The target is the acetolactate synthase small subunit from Zymomonas mobilis.

Target sequence: MDSGEVIDAHTLSVTVDNVAGILARISGMFLPEAIISKSLTVADVTKDNAISRLSIVTSGLPHVIDQMVHQLDRLPPVHRVVDLTAIGPHVERELALIKVVGVGDNRIEALRLAEVYHARVVDATIASFIFEVTGTTEKVEKFLELMGELGLVEVARTGIAAMARGRDAF

Starting minibinder sequence: GEIEVKVIPLDEDGETVLVTVYVPKDSEESLDIVLKIVEKLDELKKDVTFTLHIERLPDRYILHIISKDPDIAKKLGLQ

Structure prediction before any mutation:
Amino acid sequence: MDSGEVIDAHTLSVTVDNVAGILARISGMFLPEAIISKSLTVADVTKDNAISRLSIVTSGLPHVIDQMVHQLDRLPPVHRVVDLTAIGPHVERELALIKVVGVGDNRIEALRLAEVYHARVVDATIASFIFEVTGTTEKVEKFLELMGELGLVEVARTGIAAMARGRDAF
Amino acid sequence: GEIEVKVIPLDEDGETVLVTVYVPKDSEESLDIVLKIVEKLDELKKDVTFTLHIERLPDRYILHIISKDPDIAKKLGLQ
């Protein structure tokens, strides 16, 4: 890329106080059609449920992403906003549940693919499986793509848990 | 379009559930429906532990809610 101003996917990590209204407010910033956001994941990060972490996957021009980071950073309950994609290497993991329906050769091949991807069977009927797979977004998406040819009918994803590599806490 | 809600137990005791909510993007009010569900989850956060994953697709929103509270869909007014 000769300009460096292309639309990129960014993973944002937002650490917030777990107070009423903050999840709805942040979701309202990222879900409208004018903001290009693919997913948002929320989980508690302390045992007393006082702090939550949001992982937001969004796409946009660099200046649009930067503006979103500034808008989040101005919210009083927000402790920290980190653009994990911009600061350096990070780890991303997600879990997906996959329902596959089929019989015969497709059913057998689905089991073989699940073994290759280290996916776990968590439900089975005579004509269906639910598989659990964990890993990077790339691994999960590749698994979904292949299962799409073998009777994939339903997907549930936890969304990305993401963390910068190294010793620093964010 | 009409929202569709599925509740799937994730363990043998039925204590951990996956709630999947499909919201068609067929009106201007579709986003408001999603945000209302998120507002209710936000109210429950003091009492109920959950994870939330929202997908925005061209024709729908999908909310995935995983919780160790098997009544979470009922508490959200989805059942």
């Amino acid at each position: 890329m000769d300009s460096g101003e292309v639309i990129d996917a960014h993973t944002l990590s937002v650490t917030v106080d777990n107070v009423a209204g903050i999840l709805a407010r942040i979701s309202g910033m990222f879900l409208p059609e004018a903001i290009i956001s693919k997913s948002l994941t929320v989980a508690d990060v302390t045992k007393d449920n006082a702090i939550s972490r949001l992982s937001i996957v969004t796409s946009g021009l660099p200046h649009v992403i930067d503006q979103m980071v500034h808008q989040l950073d101005r919210l009083p309950p927000v402790h920290r906003v980190v653009d994990l994609t911009a600061i350096g290497p990070h780890v991303e993991r997600e879990l997906a549940l996959i329902k596959v329906v089929g019989v015969g050769d497709n059913r057998i091949e689905a089991l073989r693919l699940a073994e290759v991807y280290h996916a776990r069977v968590v439900d089975a009927t005579i004509a269906s499986f639910i598989f659990e797979v964990t890993g990077t977004t790339e691994k999960v998406e590749k698994f979904l793509e292949l299962m799409g040819e073998l009777g994939l009918v339903e997907v549930a994803r936890t969304g990305i848990a993401a963390m910068a590599r190294g010793r620093d806490a964010f | 379009g009409e929202i569709e809600v599925k509740v799937i137990p994730l363990d043998e005791d039925g204590e951990t559930v996956l709630v999947t909510v499909y919201v068609p993007k067929d009106s201007e009010e579709s986003l408001d429906i999603v945000l209302k569900i998120v507002e209710k989850l936000d109210e429950l956060k003091k009492d109920v532990t959950f994870t939330l994953h929202i997908e925005r697709l061209p024709d729908r929103y999908i909310l995935h809610i995983i919780s160790k509270d098997p009544d979470i869909a009922k508490k959200l007014g989805l059942q």

All structures and outcomes here are computed rather than measured, so real binding may differ.

Q: Say we engineer K46P and H64Y into the binder. Loop residue K46 has no steady contact with the target, while H64, on strand 4, grazes target V155, A156 and R157. Gain, loss, or no real change in binding?

A: A predicted gain, and this variant becomes the current lead. Y64 rests against all three residues, while P46 makes no lasting contact. The larger ring plausibly covers this target strand better, though neither swap can be credited alone.

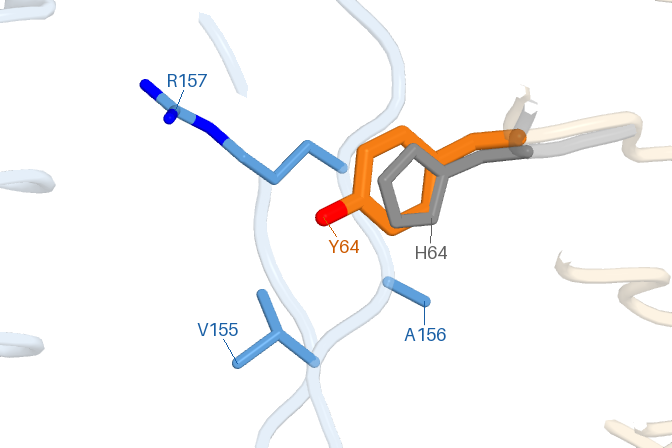
H64Y beside target V155, A156 and R157, with the old side chain gray, the new one orange and target residues blue. The close-ups each come from a single predicted structure, whose polar contacts are dashed; the description keeps to bonds found in a majority of the models.

Q: Binder E29, on helix 1, and V48, in a loop, have no regular target partners. Is E29K with V48I an upgrade over the current lead?

A: No, it is predicted to be a sideways move, so the lead stays. Neither replacement engages the target, which may be why even a charge reversal matters little.

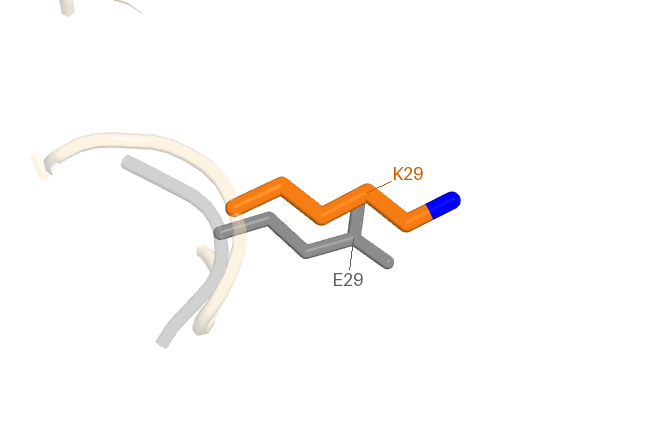
E29K, with no target residue near enough to draw.

Q: Binder L52, on strand 3, shares a backbone hydrogen bond with target V42. What is L52Q likely to do to binding?

A: Likely diminish it, the prediction says, so leucine stays. The backbone bond survives, and binder D42 gains contact with target A20. A polar amide probably suits the greasy surroundings of target L23, L40 and V42 poorly.

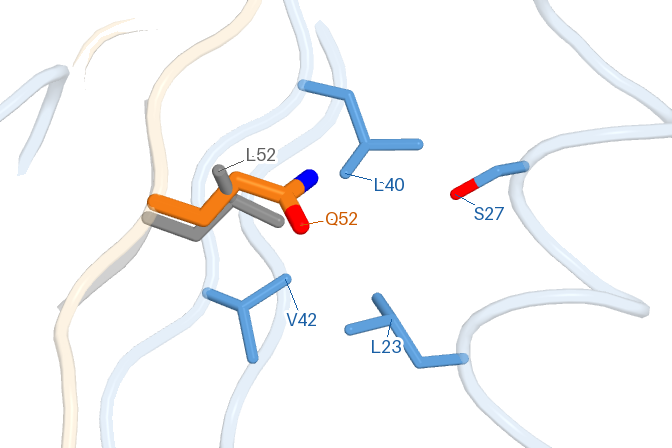
L52Q among target L23, S27, L40 and V42.

Q: Binder D42, on helix 1, hydrogen-bonds to the backbone of target G21, L23 and A24, while binder Y64 covers target V155 through R157. Is D42Y with Y64D harmful or helpful?

A: Harmful, apparently: predicted binding falls, and both swaps are discarded. No reliable bound arrangement emerges, so the new contacts are unknown. Aspartate suits the exposed backbone NH groups at the start of a helix, and losing that cap, the ring at 64, or both could be responsible.

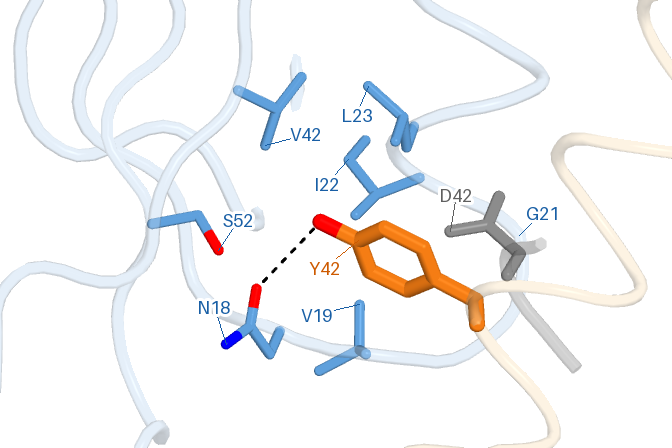
D42Y near target N18, G21, I22 and L23.

Q: Binder D32, on helix 1, lacks a steady target contact. Could you say whether the binder attaches better after D32E?

A: No, it is expected to attach about as before, and the lead stands. Glutamate carries the same charge farther out but still finds no partner.

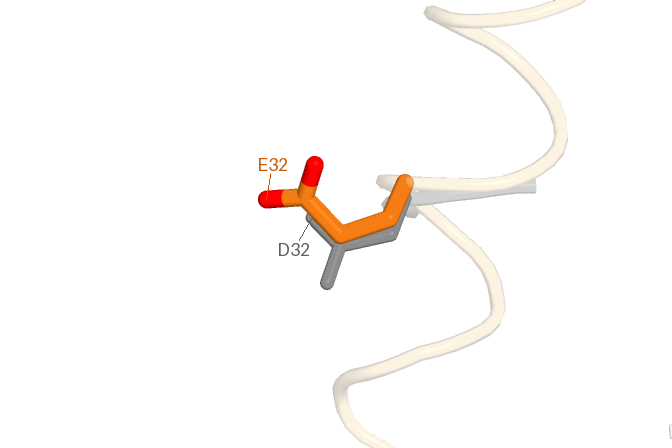
D32E, with no target residue within drawing range.

Q: Binder loop residue T49 brushes target D44 and N49. I'm tempted to drop T49S from the panel. Would that mean missing a better binder?

A: No, modelled binding is about the same, so T49 remains. Serine hydrogen-bonds to target D44, and binder R56 picks up target L31. The new bond may do little more than replace one to water.

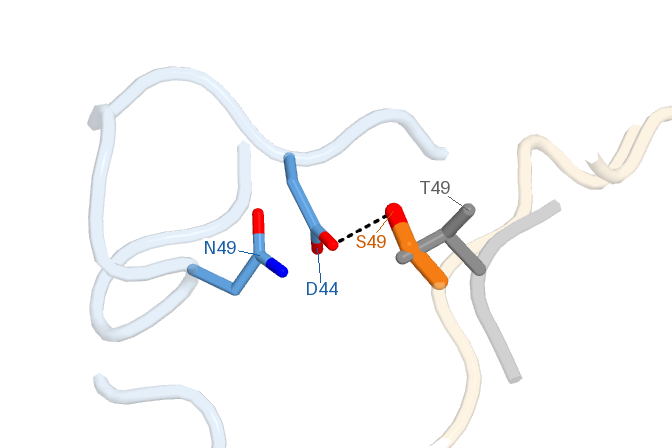
T49S beside target D44 and N49.

Q: Say we introduce L52I and I66Y. Binder L52 pairs with the backbone of target V42, and binder I66, on strand 4, just reaches target T158. Gain, loss, or no real change?

A: No real change is predicted, and neither is kept. I52 retains the pairing and nestles against target V42. Y66 lies against target R157 and T158, hydrogen-bonding to the former's backbone. Extra contacts do not guarantee an improvement.

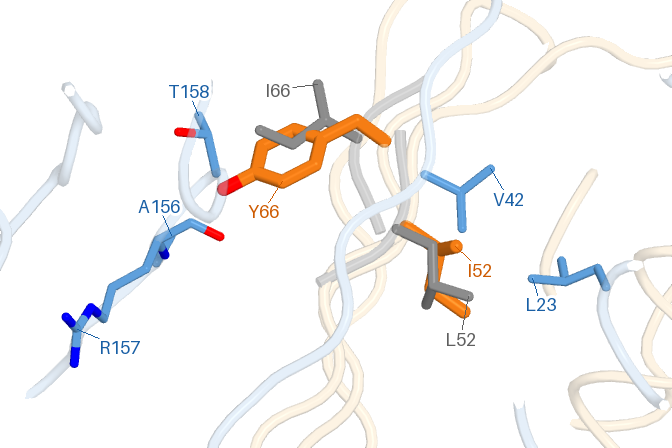
L52I and I66Y with target L23, V42, R157 and T158.

Q: Binder I8, on strand 1, leans on target E154. Is I8K an upgrade over the current lead?

A: No, the computed result is a sideways move, leaving I8 in place. Lysine forms a salt bridge with target E154 but also approaches target K99, so attraction and repulsion may cancel.

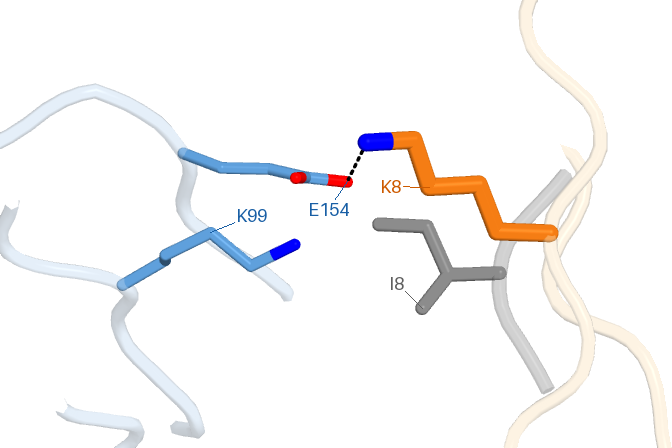
I8K near target K99 and E154.

Q: Binder V38, on helix 1, sits against target L23 and A24, and binder L52 pairs with target V42. What are V38M and L52Y together likely to do to binding?

A: Likely diminish it greatly, by prediction, so both are rejected. The binder can no longer be placed with confidence. Two larger side chains may overcrowd the space around target L23, though either alone could be responsible.

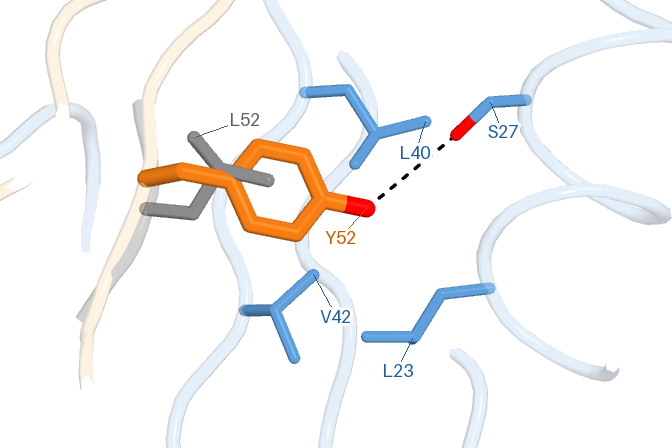
L52Y among target L23, S27, L40 and V42.

Q: Binder loop residue L10 skims target L97, and binder L52 has its backbone bond to target V42. Is L10M with L52A harmful or helpful?

A: Neither, apparently; predicted binding holds level and the lead is unchanged. M10 remains a glancing contact, and A52 keeps the bond. Set beside glutamine, alanine suggests that staying nonpolar matters more here than filling the space.

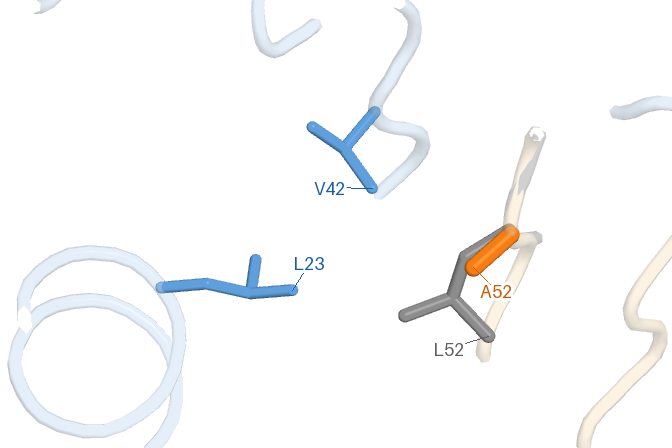
L52A beside target L23 and V42.

Q: On binder strand 3, H53 hydrogen-bonds to target T41 and lies against target R157, T158 and G159. Its neighbour I54 touches target L31 and pairs with the backbone of target L40. Does the binder attach better after H53L and I54M?

A: No, it is predicted to attach less well, and neither swap stays. The complex is too uncertain for contacts to be read. Altering adjacent side chains may disturb how this strand docks.

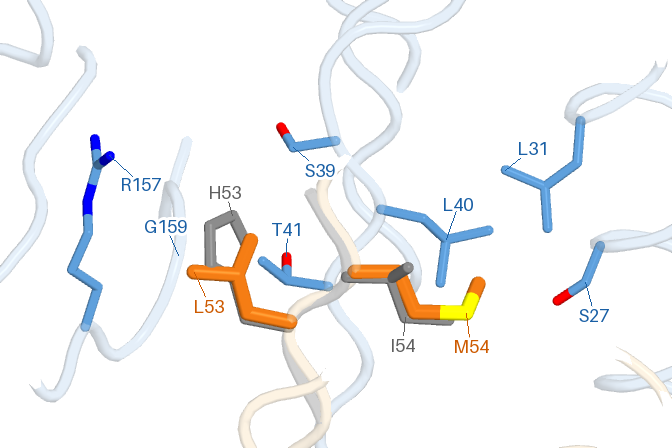
H53L and I54M with target L31, L40, T41, R157 and G159.

Q: I'm tempted to skip H53L on its own, which replaces the binder histidine touching target T41 and R157 through G159. Would I miss a better binder?

A: No, drop it; predicted binding declines. Leucine contacts target S39, T41, R157 and G159, but the hydrogen bond disappears, and binder Y64 loses touch with target R157. This polar patch seems to prefer a side chain that can hydrogen-bond.

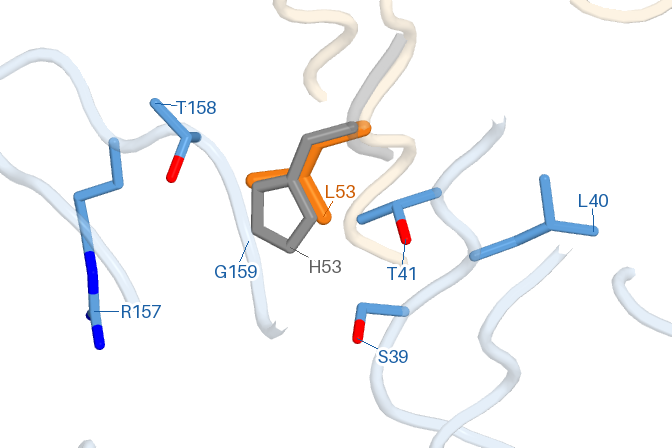
H53L near target S39, T41, R157 and G159.

Q: Say we build in L18S and D42E. Binder L18, on strand 2, touches target A156, and binder D42 bonds to the backbone of target G21, L23 and A24. Gain, loss, or no real change?

A: A large predicted gain, and both swaps enter the current lead. S18 still touches target A156, while E42 bonds to the backbone of target G21, I22 and L23. Binder R56 gains contact with target I36 and S37, and binder Y61 bonds to the backbone of target L31. Binder F50 and Y64 let go of target L23 and A156, respectively. A longer helix cap, a smaller residue at 18, or both may let the binder settle more comfortably.

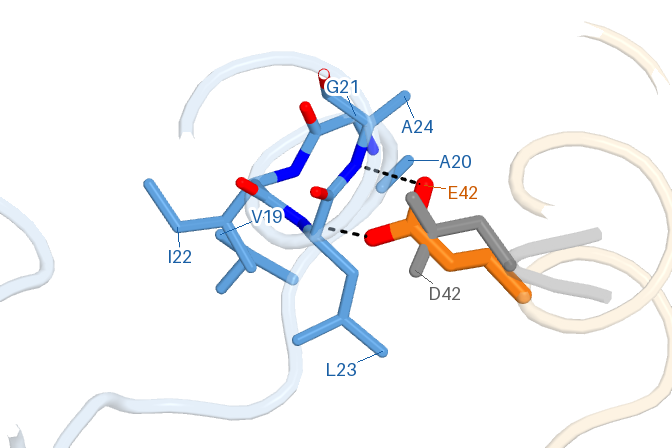
D42E beside target V19 through A24.

Q: Binder E55, on strand 3, forms a salt bridge with target R157 but lies near the negative target E141. Is E55Q an upgrade?

A: No, it is modelled as a sideways move, so E55 stays. Glutamine hydrogen-bonds to both residues. Relief from repulsion probably offsets the lost salt bridge.

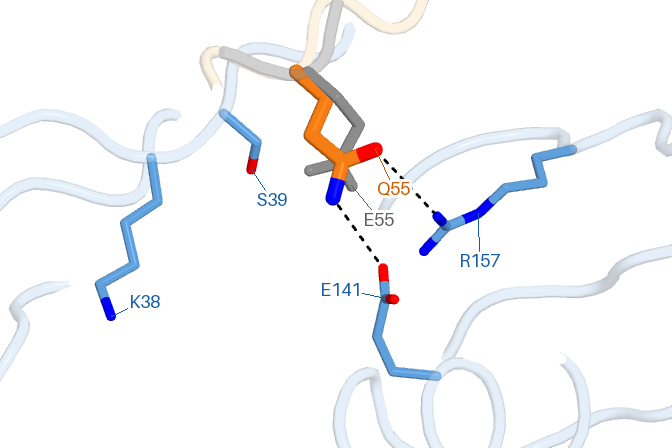
E55Q with target K38, S39, E141 and R157.

Q: Binder L52 now presses on target V42 as well as pairing with it, and binder I66 rests on target T158. What is L52S with I66L likely to do?

A: Likely diminish binding sharply, according to the prediction, so neither is adopted. The backbone bond and the T158 contact persist, but binder R56 and Y61 lose their recently gained contacts. Serine no longer presses on V42, and a polar group there fits the glutamine result, although I66L may contribute.

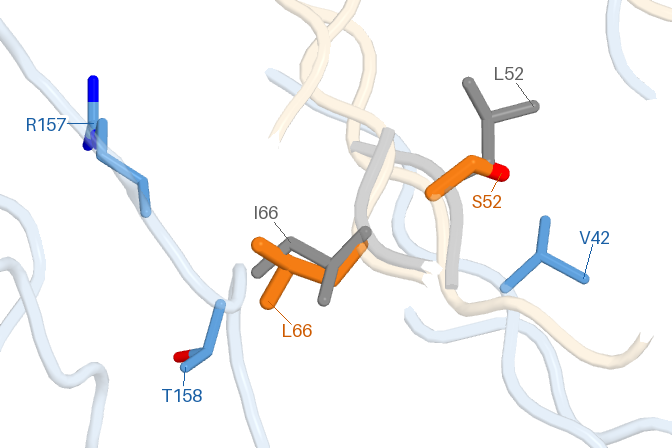
L52S and I66L near target V42, R157 and T158.

Q: Binder R56, on strand 3, hydrogen-bonds to the backbone of target L31, P32, I35 and S37, touches target I36 and S37, and pairs backbones with target K38. Is R56F harmful or helpful?

A: Helpful, apparently: predicted binding improves, and F56 joins the current lead. It keeps the pairing and lies against target L31 and S37 through L40. Burying a ring here seems to outweigh arginine's hydrogen bonds, which compete with water. The gain comes even though binder K25 loses its salt bridge to target E33, and binder I54 and Y61 lose, respectively, their contact and hydrogen bond with target L31.

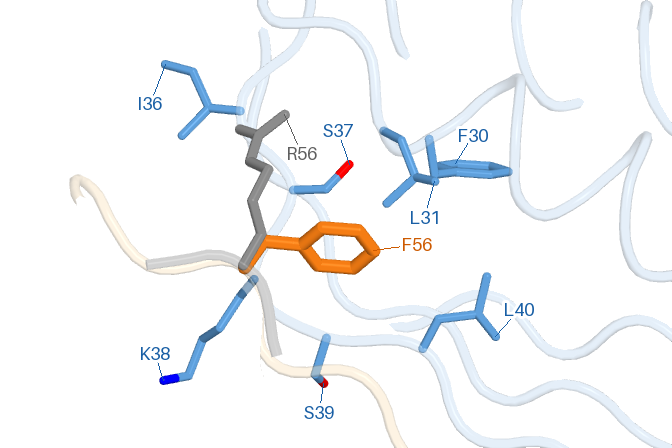
R56F among target F30, L31 and I36 through L40.

Q: On binder helix 1, L35 touches target S27, G28 and L31, while its helix-mate E42 bonds to the backbone of target G21 through L23. Could you say whether L35I with E42Q makes the binder attach better?

A: No, it is expected to attach about as before, so the lead holds. I35 loses target G28, while Q42 keeps the backbone bonds and adds one to target V19. Capping may depend more on reach and hydrogen bonding than on charge.

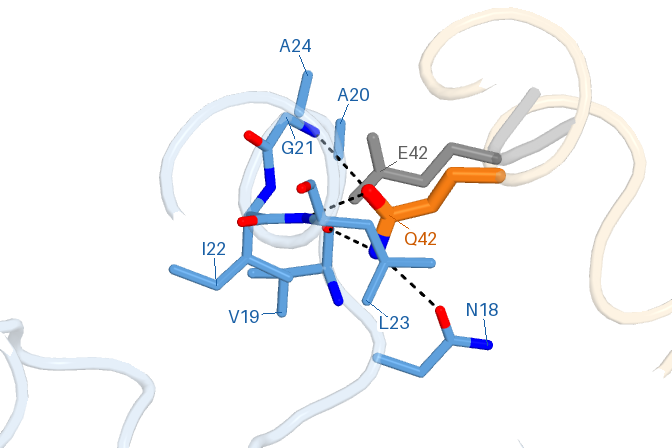
E42Q beside target N18 through A24.

Q: Binder L31, on helix 1, touches the target's own L31. I'm tempted to leave out L31R. Would that mean missing a better binder?

A: Yes, keep it; it is predicted to bind better and becomes the current lead. Arginine touches the same target leucine and gains no new partner, so the contacts do not explain the improvement.

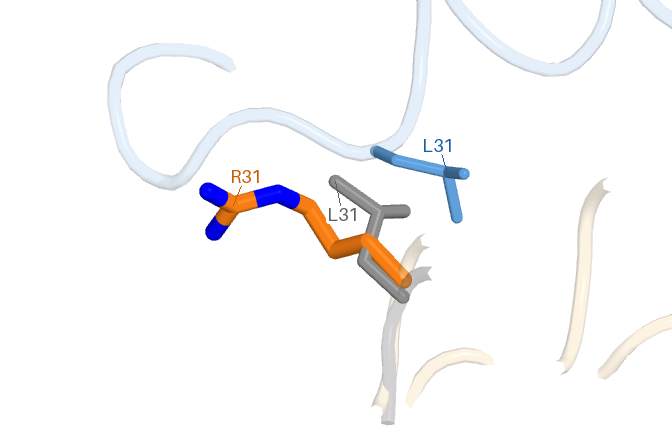
Binder swap L31R beside target L31.

The best design overall carries L18S, L31R, D42E, K46P, R56F and H64Y. It is predicted to bind far better than the start, with a confidently modelled interface.

Final sequence: GEIEVKVIPLDEDGETVSVTVYVPKDSEESRDIVLKIVEKLEELKPDVTFTLHIEFLPDRYILYIISKDPDIAKKLGLQ

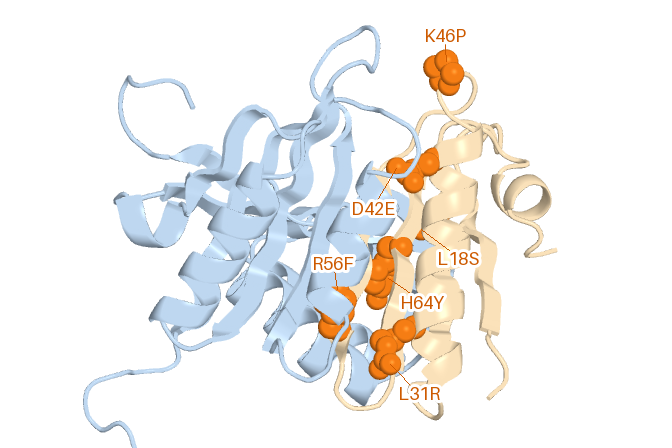
The final complex, with the target pale blue, the binder pale orange and side chains that differ from the start as orange spheres.

The predictions favor a binder whose strand 3 pairs with target V42, L40 and K38 through positions 52, 54 and 56. Along that strand, they prefer a modest nonpolar side chain at 52, a histidine at 53 to bond with target T41, and an aromatic ring at 56 beside target L31.

On binder helix 1, nonpolar L35 and V38 cover the target helix, glutamate or glutamine at 42 caps its start, and arginine is preferred to leucine at 31 for unclear reasons. Binder K45 adds a salt bridge to target D44, and binder Y64 covers target V155 and R157. The Y64/P46 and E42/S18 gains are supported only as pairs.

The predictions discourage polar residues at 52, leucine at 53, enlarging 38 and 52 together, and combining tyrosine at 42 with aspartate at 64. They show little reward for adjusting charge at binder positions 8 and 55, where the target presents both signs side by side.